# Side-chain swaps in a minibinder against a molybdopterin synthase subunit

The target is the sulfur carrier subunit of molybdopterin synthase from Bacteroidota, a small protein involved in making the molybdenum cofactor.

Target sequence: MEITVLAFGIAKDIFGRESVQISLGKNTDIASLKEILEEQYPKLKELASYMIAVNDEYAHADIVINTGDEIAIIPPVSGG

The site consists mostly of loops. It combines nonpolar residues (F8, M51, Y58, I74, P75, V77) with acidic ones (D56, E57, E70).

The binder has 81 residues and meets this surface with two helices. Starting sequence: PSEEERRERERLKRELVERFIEFENARLRAESARRRIREIIEGRAPGSVEELERLIKDYEEYKRIEKINARAIKRLLRLLY

Here is the predicted structure of the unmutated complex.
């Protein structure tokens, strides 16, 4: 299964572009996706906390990713 | 950059912070409703049919608010960065 991961803010700089394609096995959950992304893009670990949104909703770690899901990496916003 | 452009970027950054706060609040309220619904359905807590209907309605509304703000956050981040 191949999915597109959209990047926003500093995540765009980390990926080097606005989106990347990631090849996933069936039944891959959000926790596993985070591990895959952090392995391929180690600077992602250096973000204090970023969110993964699936179809514009906060994605819990155990949510299984389906073909056609829109996945977005949303970096933390400085509290000021 | 012109002074007007600088002020517009500052306005967008303030809106971005507000949208994150709204998103997080909606997310937490949706999760609270979901947990309560599960507790009642699974028999771990008492709940009337009327209470369940209210909780489901709350959950759906907060999920809608969550989605609206996630879309706004994505748009603002594209404009700013």
């Amino acid at each position: 299964m191949e999915i597109t991961v959209l990047a926003f803010g500093i995540a765009k700089d980390i990926f080097g572009r606005e989106s990347v394609q990631i090849s996933l096995g069936k039944n891959t959950d959000i926790a596993s996706l985070k591990e895959i992304l952090e392995e391929q893009y180690p600077k992602l670990k250096e973000l204090a906390s970023y969110m993964i949104a699936v179809n514009d909703e906060y994605a819990h770690a155990d949510i299984v990713i389906n073909t056609g899901d829109e996945i977005a990496i949303i970096p933390p916003v400085s509290g000021g | 950059p012109s002074e007007e452009e600088r002020r517009e970027r500052e306005r967008l950054k303030r809106e971005l912070v507000e949208r994150f706060i709204e998103f997080e609040n909606a997310r937490l309220r949706a999760e609270s409703a979901r947990r309560r619904i599960r507790e009642i359905i699974e028999g771990r807590a008492p709940g009337s049919v009327e209470e369940l209907e209210r909780l489901i309605k709350d959950y759906e509304e907060y999920k809608r608010i969550e989605k609206i703000n996630a879309r706004a956050i994505k748009r603002l981040l594209r404009l700013l960065y």

All structures and binding outcomes described here come from computation, and none has been measured. Each mutant is made from, and compared with, the best design so far, called the incumbent.

## 1. R27→M

Binder R27, in helix 1, lies against target Y58. With methionine there, predicted affinity rises, and the mutant becomes the incumbent. M27 keeps the contact, and binder L77 gains one with target P75. An uncharged side chain may sit more comfortably beside the tyrosine ring.

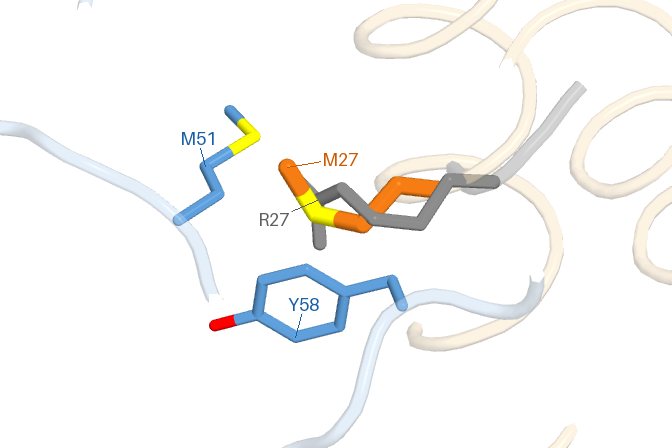
R27→M, with the old side chain in gray, the new one in orange, and target M51 and Y58 in blue. These views use one predicted model apiece and draw its polar contacts as dashes; the text counts only contacts that most of the models share.

## 2. K74→I

In helix 2, K74 rests on target F8 and forms salt bridges with target D56 and E70. The mutant scores far below the incumbent and has no reliable pose. Isoleucine cannot pair with either carboxylate, which probably explains the loss.

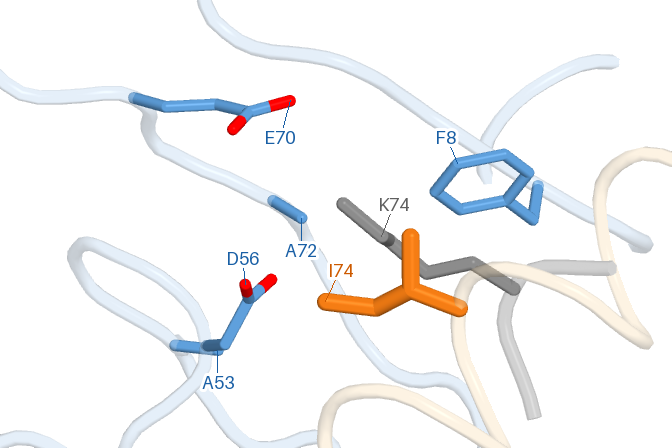
K74→I beside target F8, D56 and E70.

## 3. M27→L

Leucine replaces the methionine that touches target Y58. Predicted affinity is about level, so M27 stays. The binder adopts a different pose in which L27 has no stable partner, and the contacts do not explain the tie.

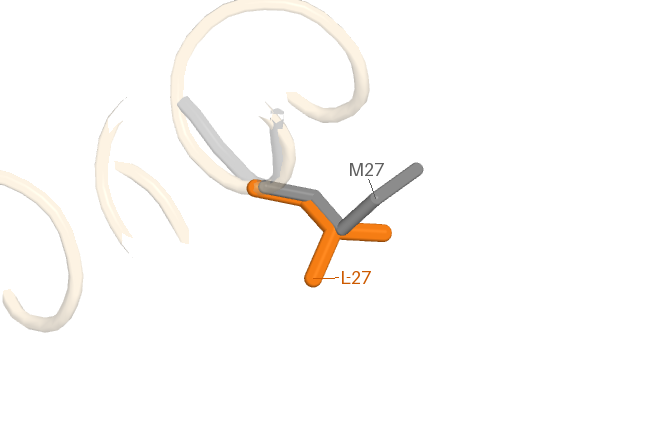
M27→L, with the old binder overlaid on the new pose and no target residue near enough to draw.

## 4. R34→N

R34, in helix 1, only grazes target H60. The swap brings a predicted loss and is dropped. N34 makes no lasting contact, so arginine's reach may matter, though so faint an interaction is a thin explanation.

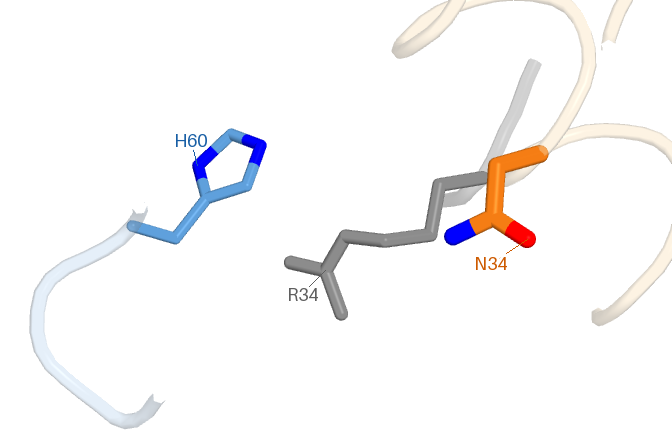
R34→N near target H60.

## 5. M27→F

An aromatic ring takes the place of M27, next to target Y58. The mutant scores about even with the incumbent, which stands. F27 meets target Y58 and H60, and binder E66 picks up target E57, but the extra contact apparently brings no net benefit.

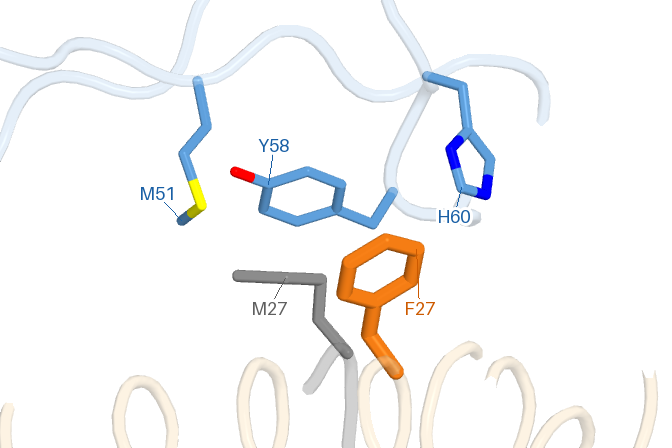
M27→F with target M51, Y58 and H60.

## 6. R71→H

R71, in helix 2, lies against target D56 and forms a salt bridge with it. Predicted affinity falls sharply, and the binder cannot be placed with confidence. Histidine is shorter and mostly neutral, so it probably cannot sustain the ion pair.

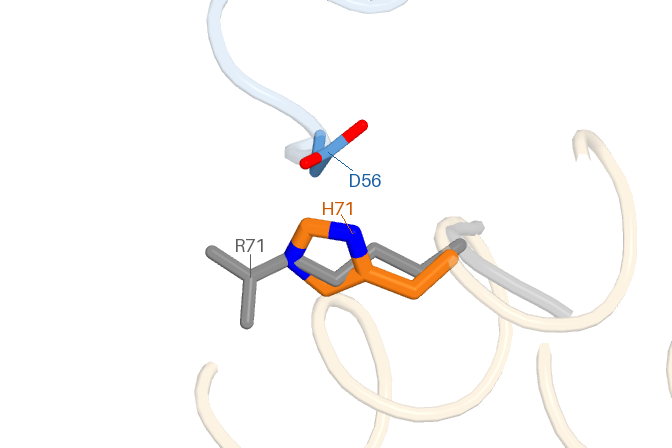
R71→H opposite target D56.

## 7. L16→I

L16, in helix 1, contacts target V77 and is swapped for its isomer. The result is a large predicted loss, with no dependable pose. Isoleucine branches closer to the backbone, which may spoil the fit or the helix despite similar hydrophobicity.

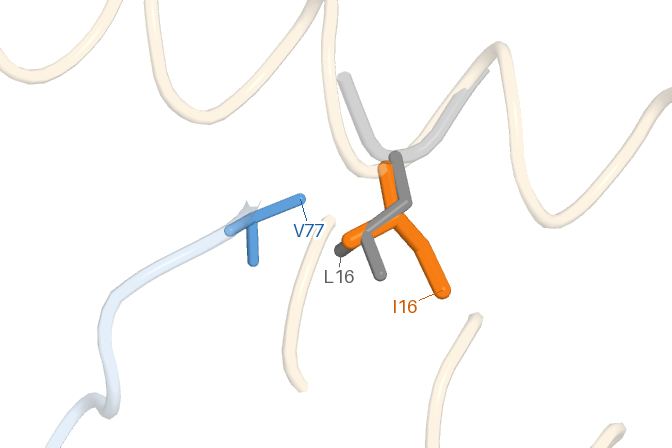
L16→I near target V77, with the mutant overlaid on the earlier pose.

## 8. L77→V

In helix 2, L77 sits against target F8 and P75. Valine scores far below it, and no convincing complex emerges. The shorter side chain probably fails to reach these nonpolar partners, and valine is also less suited to helices.

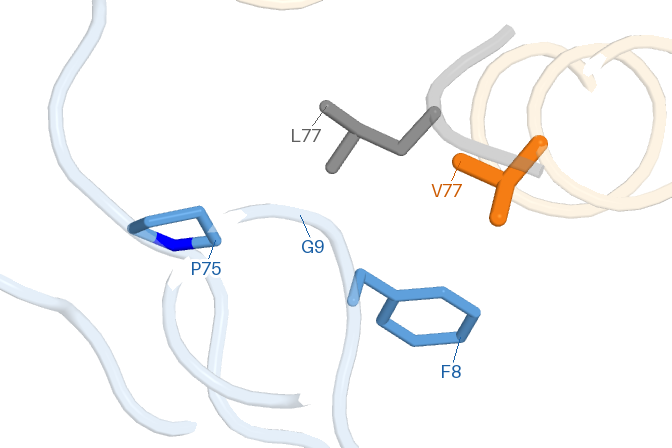
L77→V with target F8, G9 and P75.

## 9. R71→L

Leucine replaces the arginine paired with target D56. Predicted affinity falls steeply, leaving the pose uncertain. Leucine suits helices yet fares as poorly as histidine, which points to a need for arginine's charge and reach.

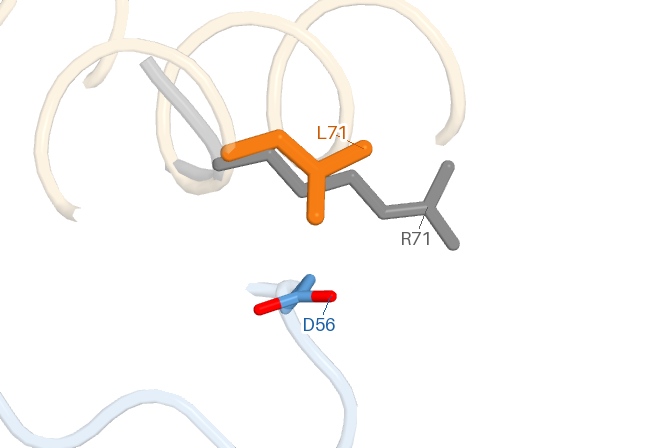
R71→L near target D56, with the mutant superimposed on the earlier pose.

## 10. L77→Y

Tyrosine replaces the leucine touching target F8 and P75. Predicted affinity hardly moves, and L77 is retained. Y77 keeps both contacts, adds target G9 and hydrogen-bonds to the backbone of target P75, while binder Y81 loses its contact with G9. These changes may cancel out.

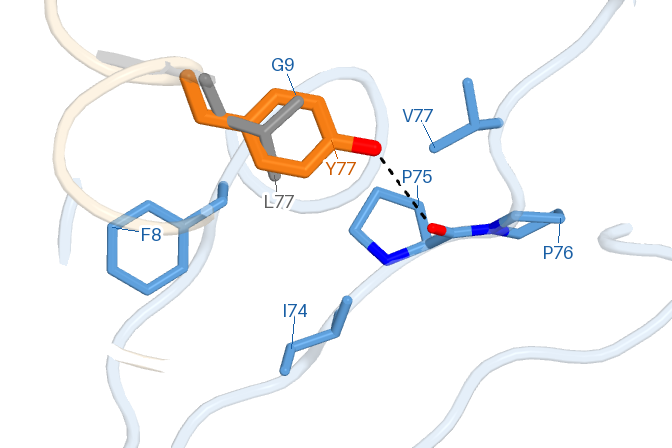
L77→Y among target F8, G9 and I74 through V77.

## 11. F20→G

F20, in helix 1, presses against target M51, I74 and V77, and glycine removes its side chain. The mutant scores above the incumbent and replaces it. G20 only brushes target V77 and S78, but binder E24 gains a hydrogen bond to target S78, while binder R34 and L77 settle against target H60 and V77, respectively. The ring may have been holding other residues away from the surface.

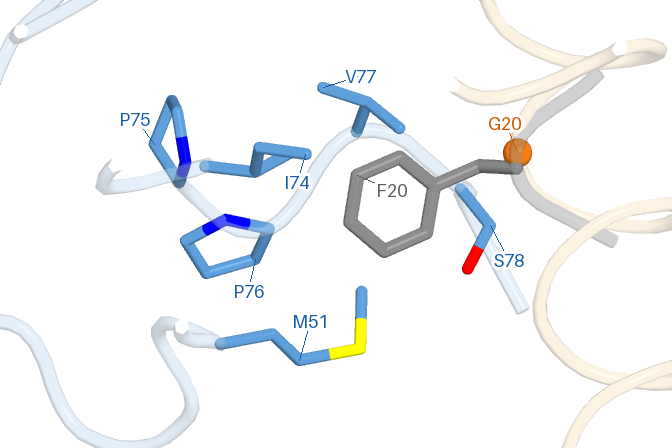
F20→G facing target M51 and I74 through S78.

## 12. K67→M

K67, in helix 2, lies along target D56 and E57, forming a salt bridge with the latter. A large predicted loss follows, with no well-defined pose. Methionine has similar length but no charge, suggesting that the ion pair matters.

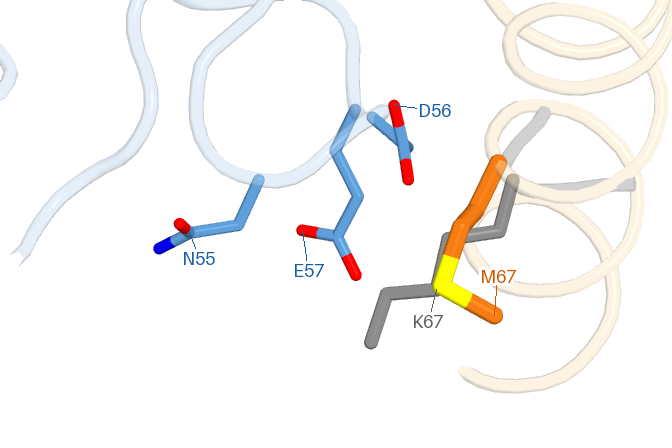
K67→M near target N55, D56 and E57, with the mutant overlaid on the earlier pose.

## 13. I73→E

I73, in helix 2, makes only glancing contact with target I74 and V77. The mutant scores far below the incumbent, and its placement is unresolved. A carboxylate is probably costly to bury beside these nonpolar residues, however light the original contact.

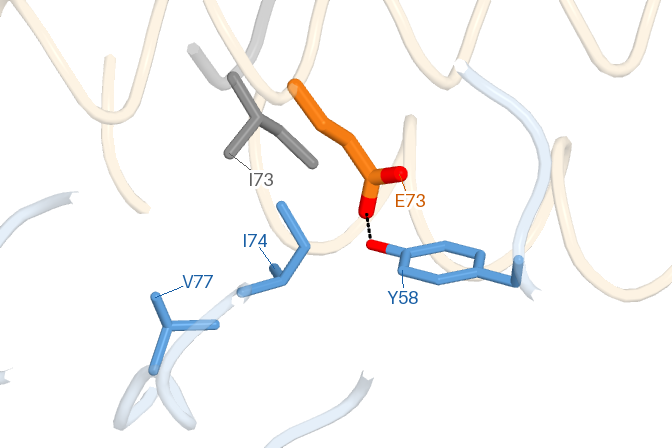
I73→E with target Y58, I74 and V77.

## 14. I21→Q

In helix 1, I21 just reaches target S78. Predicted affinity is essentially unchanged, and the swap is not kept. Q21 has no persistent target contact, so this position seems peripheral.

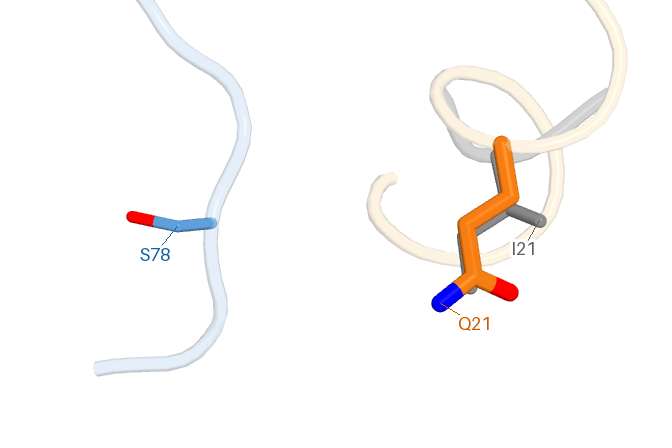
I21→Q near target S78.

## 15. K74→E

This swap reverses the charge of the lysine that touches target F8 and bridges target D56 and E70. Predicted affinity falls heavily, and no trustworthy pose remains. Glutamate probably repels both acids. Together with the isoleucine mutant, this argues for a positive charge here.

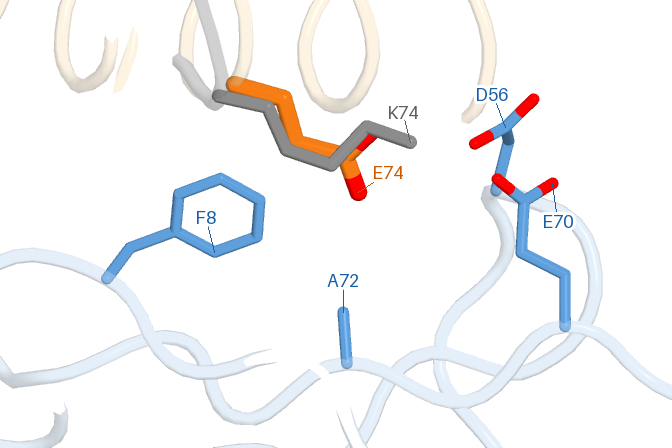
K74→E beside target F8, D56, E70 and A72.

## 16. F23→W

F23, in helix 1, nestles against target M51 and Y58. Tryptophan scores below it and is set aside. W23 keeps those partners and adds target A53 and I74, but binder E24 loses its hydrogen bond to target S78, and binder R34 leaves target H60. The larger ring may improve local packing at the expense of the helix's overall fit.

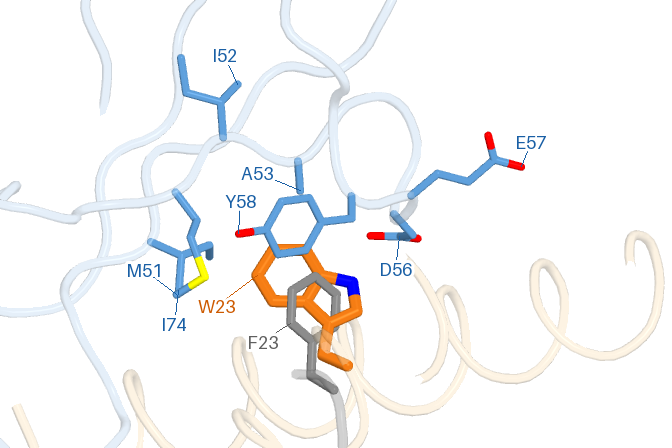
F23→W among target residues including M51, A53, Y58 and I74.

## 17. M27→A

M27, which contacts target Y58, is trimmed to alanine. The predicted gain is large, and this mutant becomes the incumbent. A27 still touches Y58. Binder V17, F23 and E24 gain contacts with target S78, E57 and M51, respectively, while the E24 hydrogen bond and the R34 contact disappear, so neither seems essential. A small, helix-favoring residue probably lets helix 1 seat more snugly.

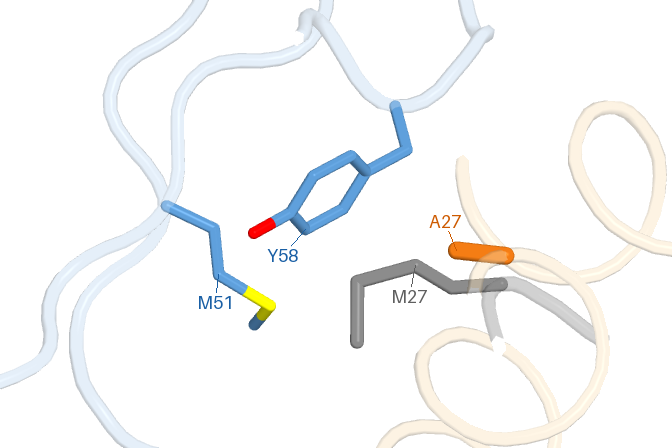
M27→A with target M51 and Y58.

## 18. A27→G

Glycine removes the methyl group that meets target Y58. The mutant scores on a par with the incumbent, so A27 stays. The G27 backbone hydrogen-bonds to target H60, binder F23 reaches target A53 and I74, and binder E24 meets target Y58, while binder R71 loses its packing against target D56. That loss, or glycine's flexibility, may offset the additions.

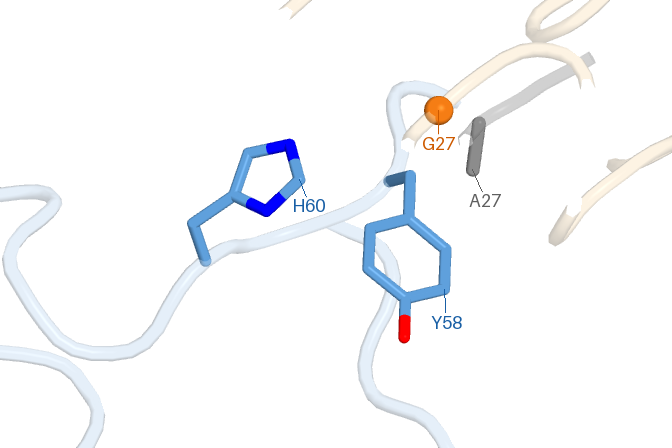
A27→G beside target Y58 and H60.

## 19. K67→M

This swap is now made with A27 present, where K67 still touches target D56 and forms a salt bridge with target E57. Predicted affinity falls, and the lysine stays. M67 lies against both residues but lacks the salt bridge. The loss is milder than in mutant 12, perhaps because a better-seated helix 1 preserves the pose.

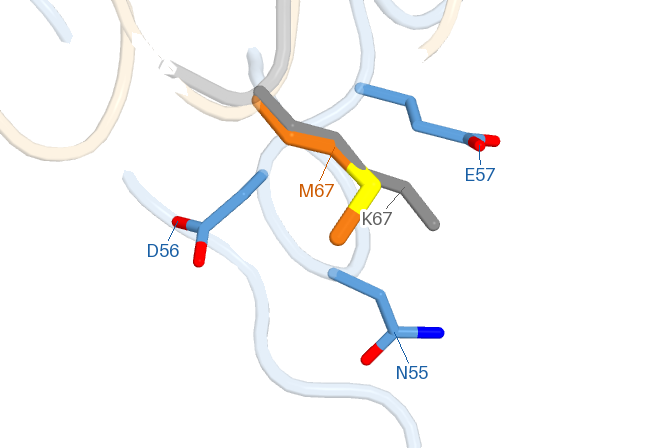
K67→M with target N55, D56 and E57.

## The best design and what the target wants

Mutant 17 is the best overall. It carries F20→G/R27→A relative to the start, scores far above it, and has a confidently predicted interface.

Final sequence: PSEEERRERERLKRELVERGIEFENAALRAESARRRIREIIEGRAPGSVEELERLIKDYEEYKRIEKINARAIKRLLRLLY

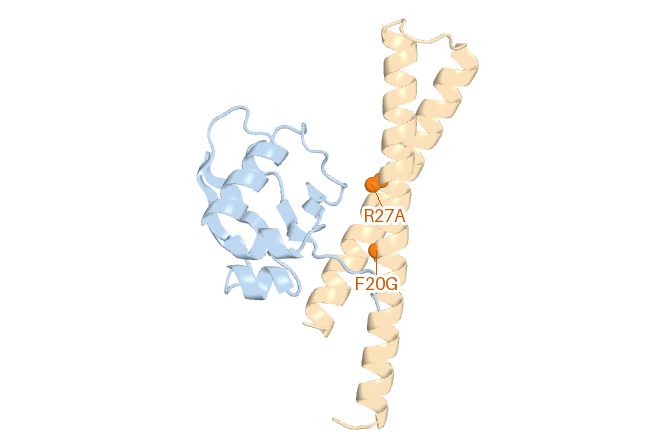
The final complex, with the target in pale blue, the binder in pale orange, and side chains that differ from the start (F20→G/R27→A) as orange spheres.

The predictions favor long, positive side chains on helix 2 facing the target's acids: binder K67 at E57, R71 at D56, and K74 at both D56 and E70. Every tested swap that removes or reverses one of these charges brings a predicted loss.

They also favor well-fitted nonpolar residues: binder L16 against target V77, F23 against target M51 and Y58, I73 against target I74, and L77 against target F8, P75 and V77. Tyrosine is tolerated at binder position 77, but valine there, isoleucine at 16, tryptophan at 23 and glutamate at 73 are disfavored, as is asparagine at the outlying position 34.

On helix 1, the predictions favor small residues on either side of F23: glycine at 20, and alanine or glycine at 27. Bulk at these positions is best avoided even when it makes direct contacts, probably because it keeps the rest of the helix from settling onto the target.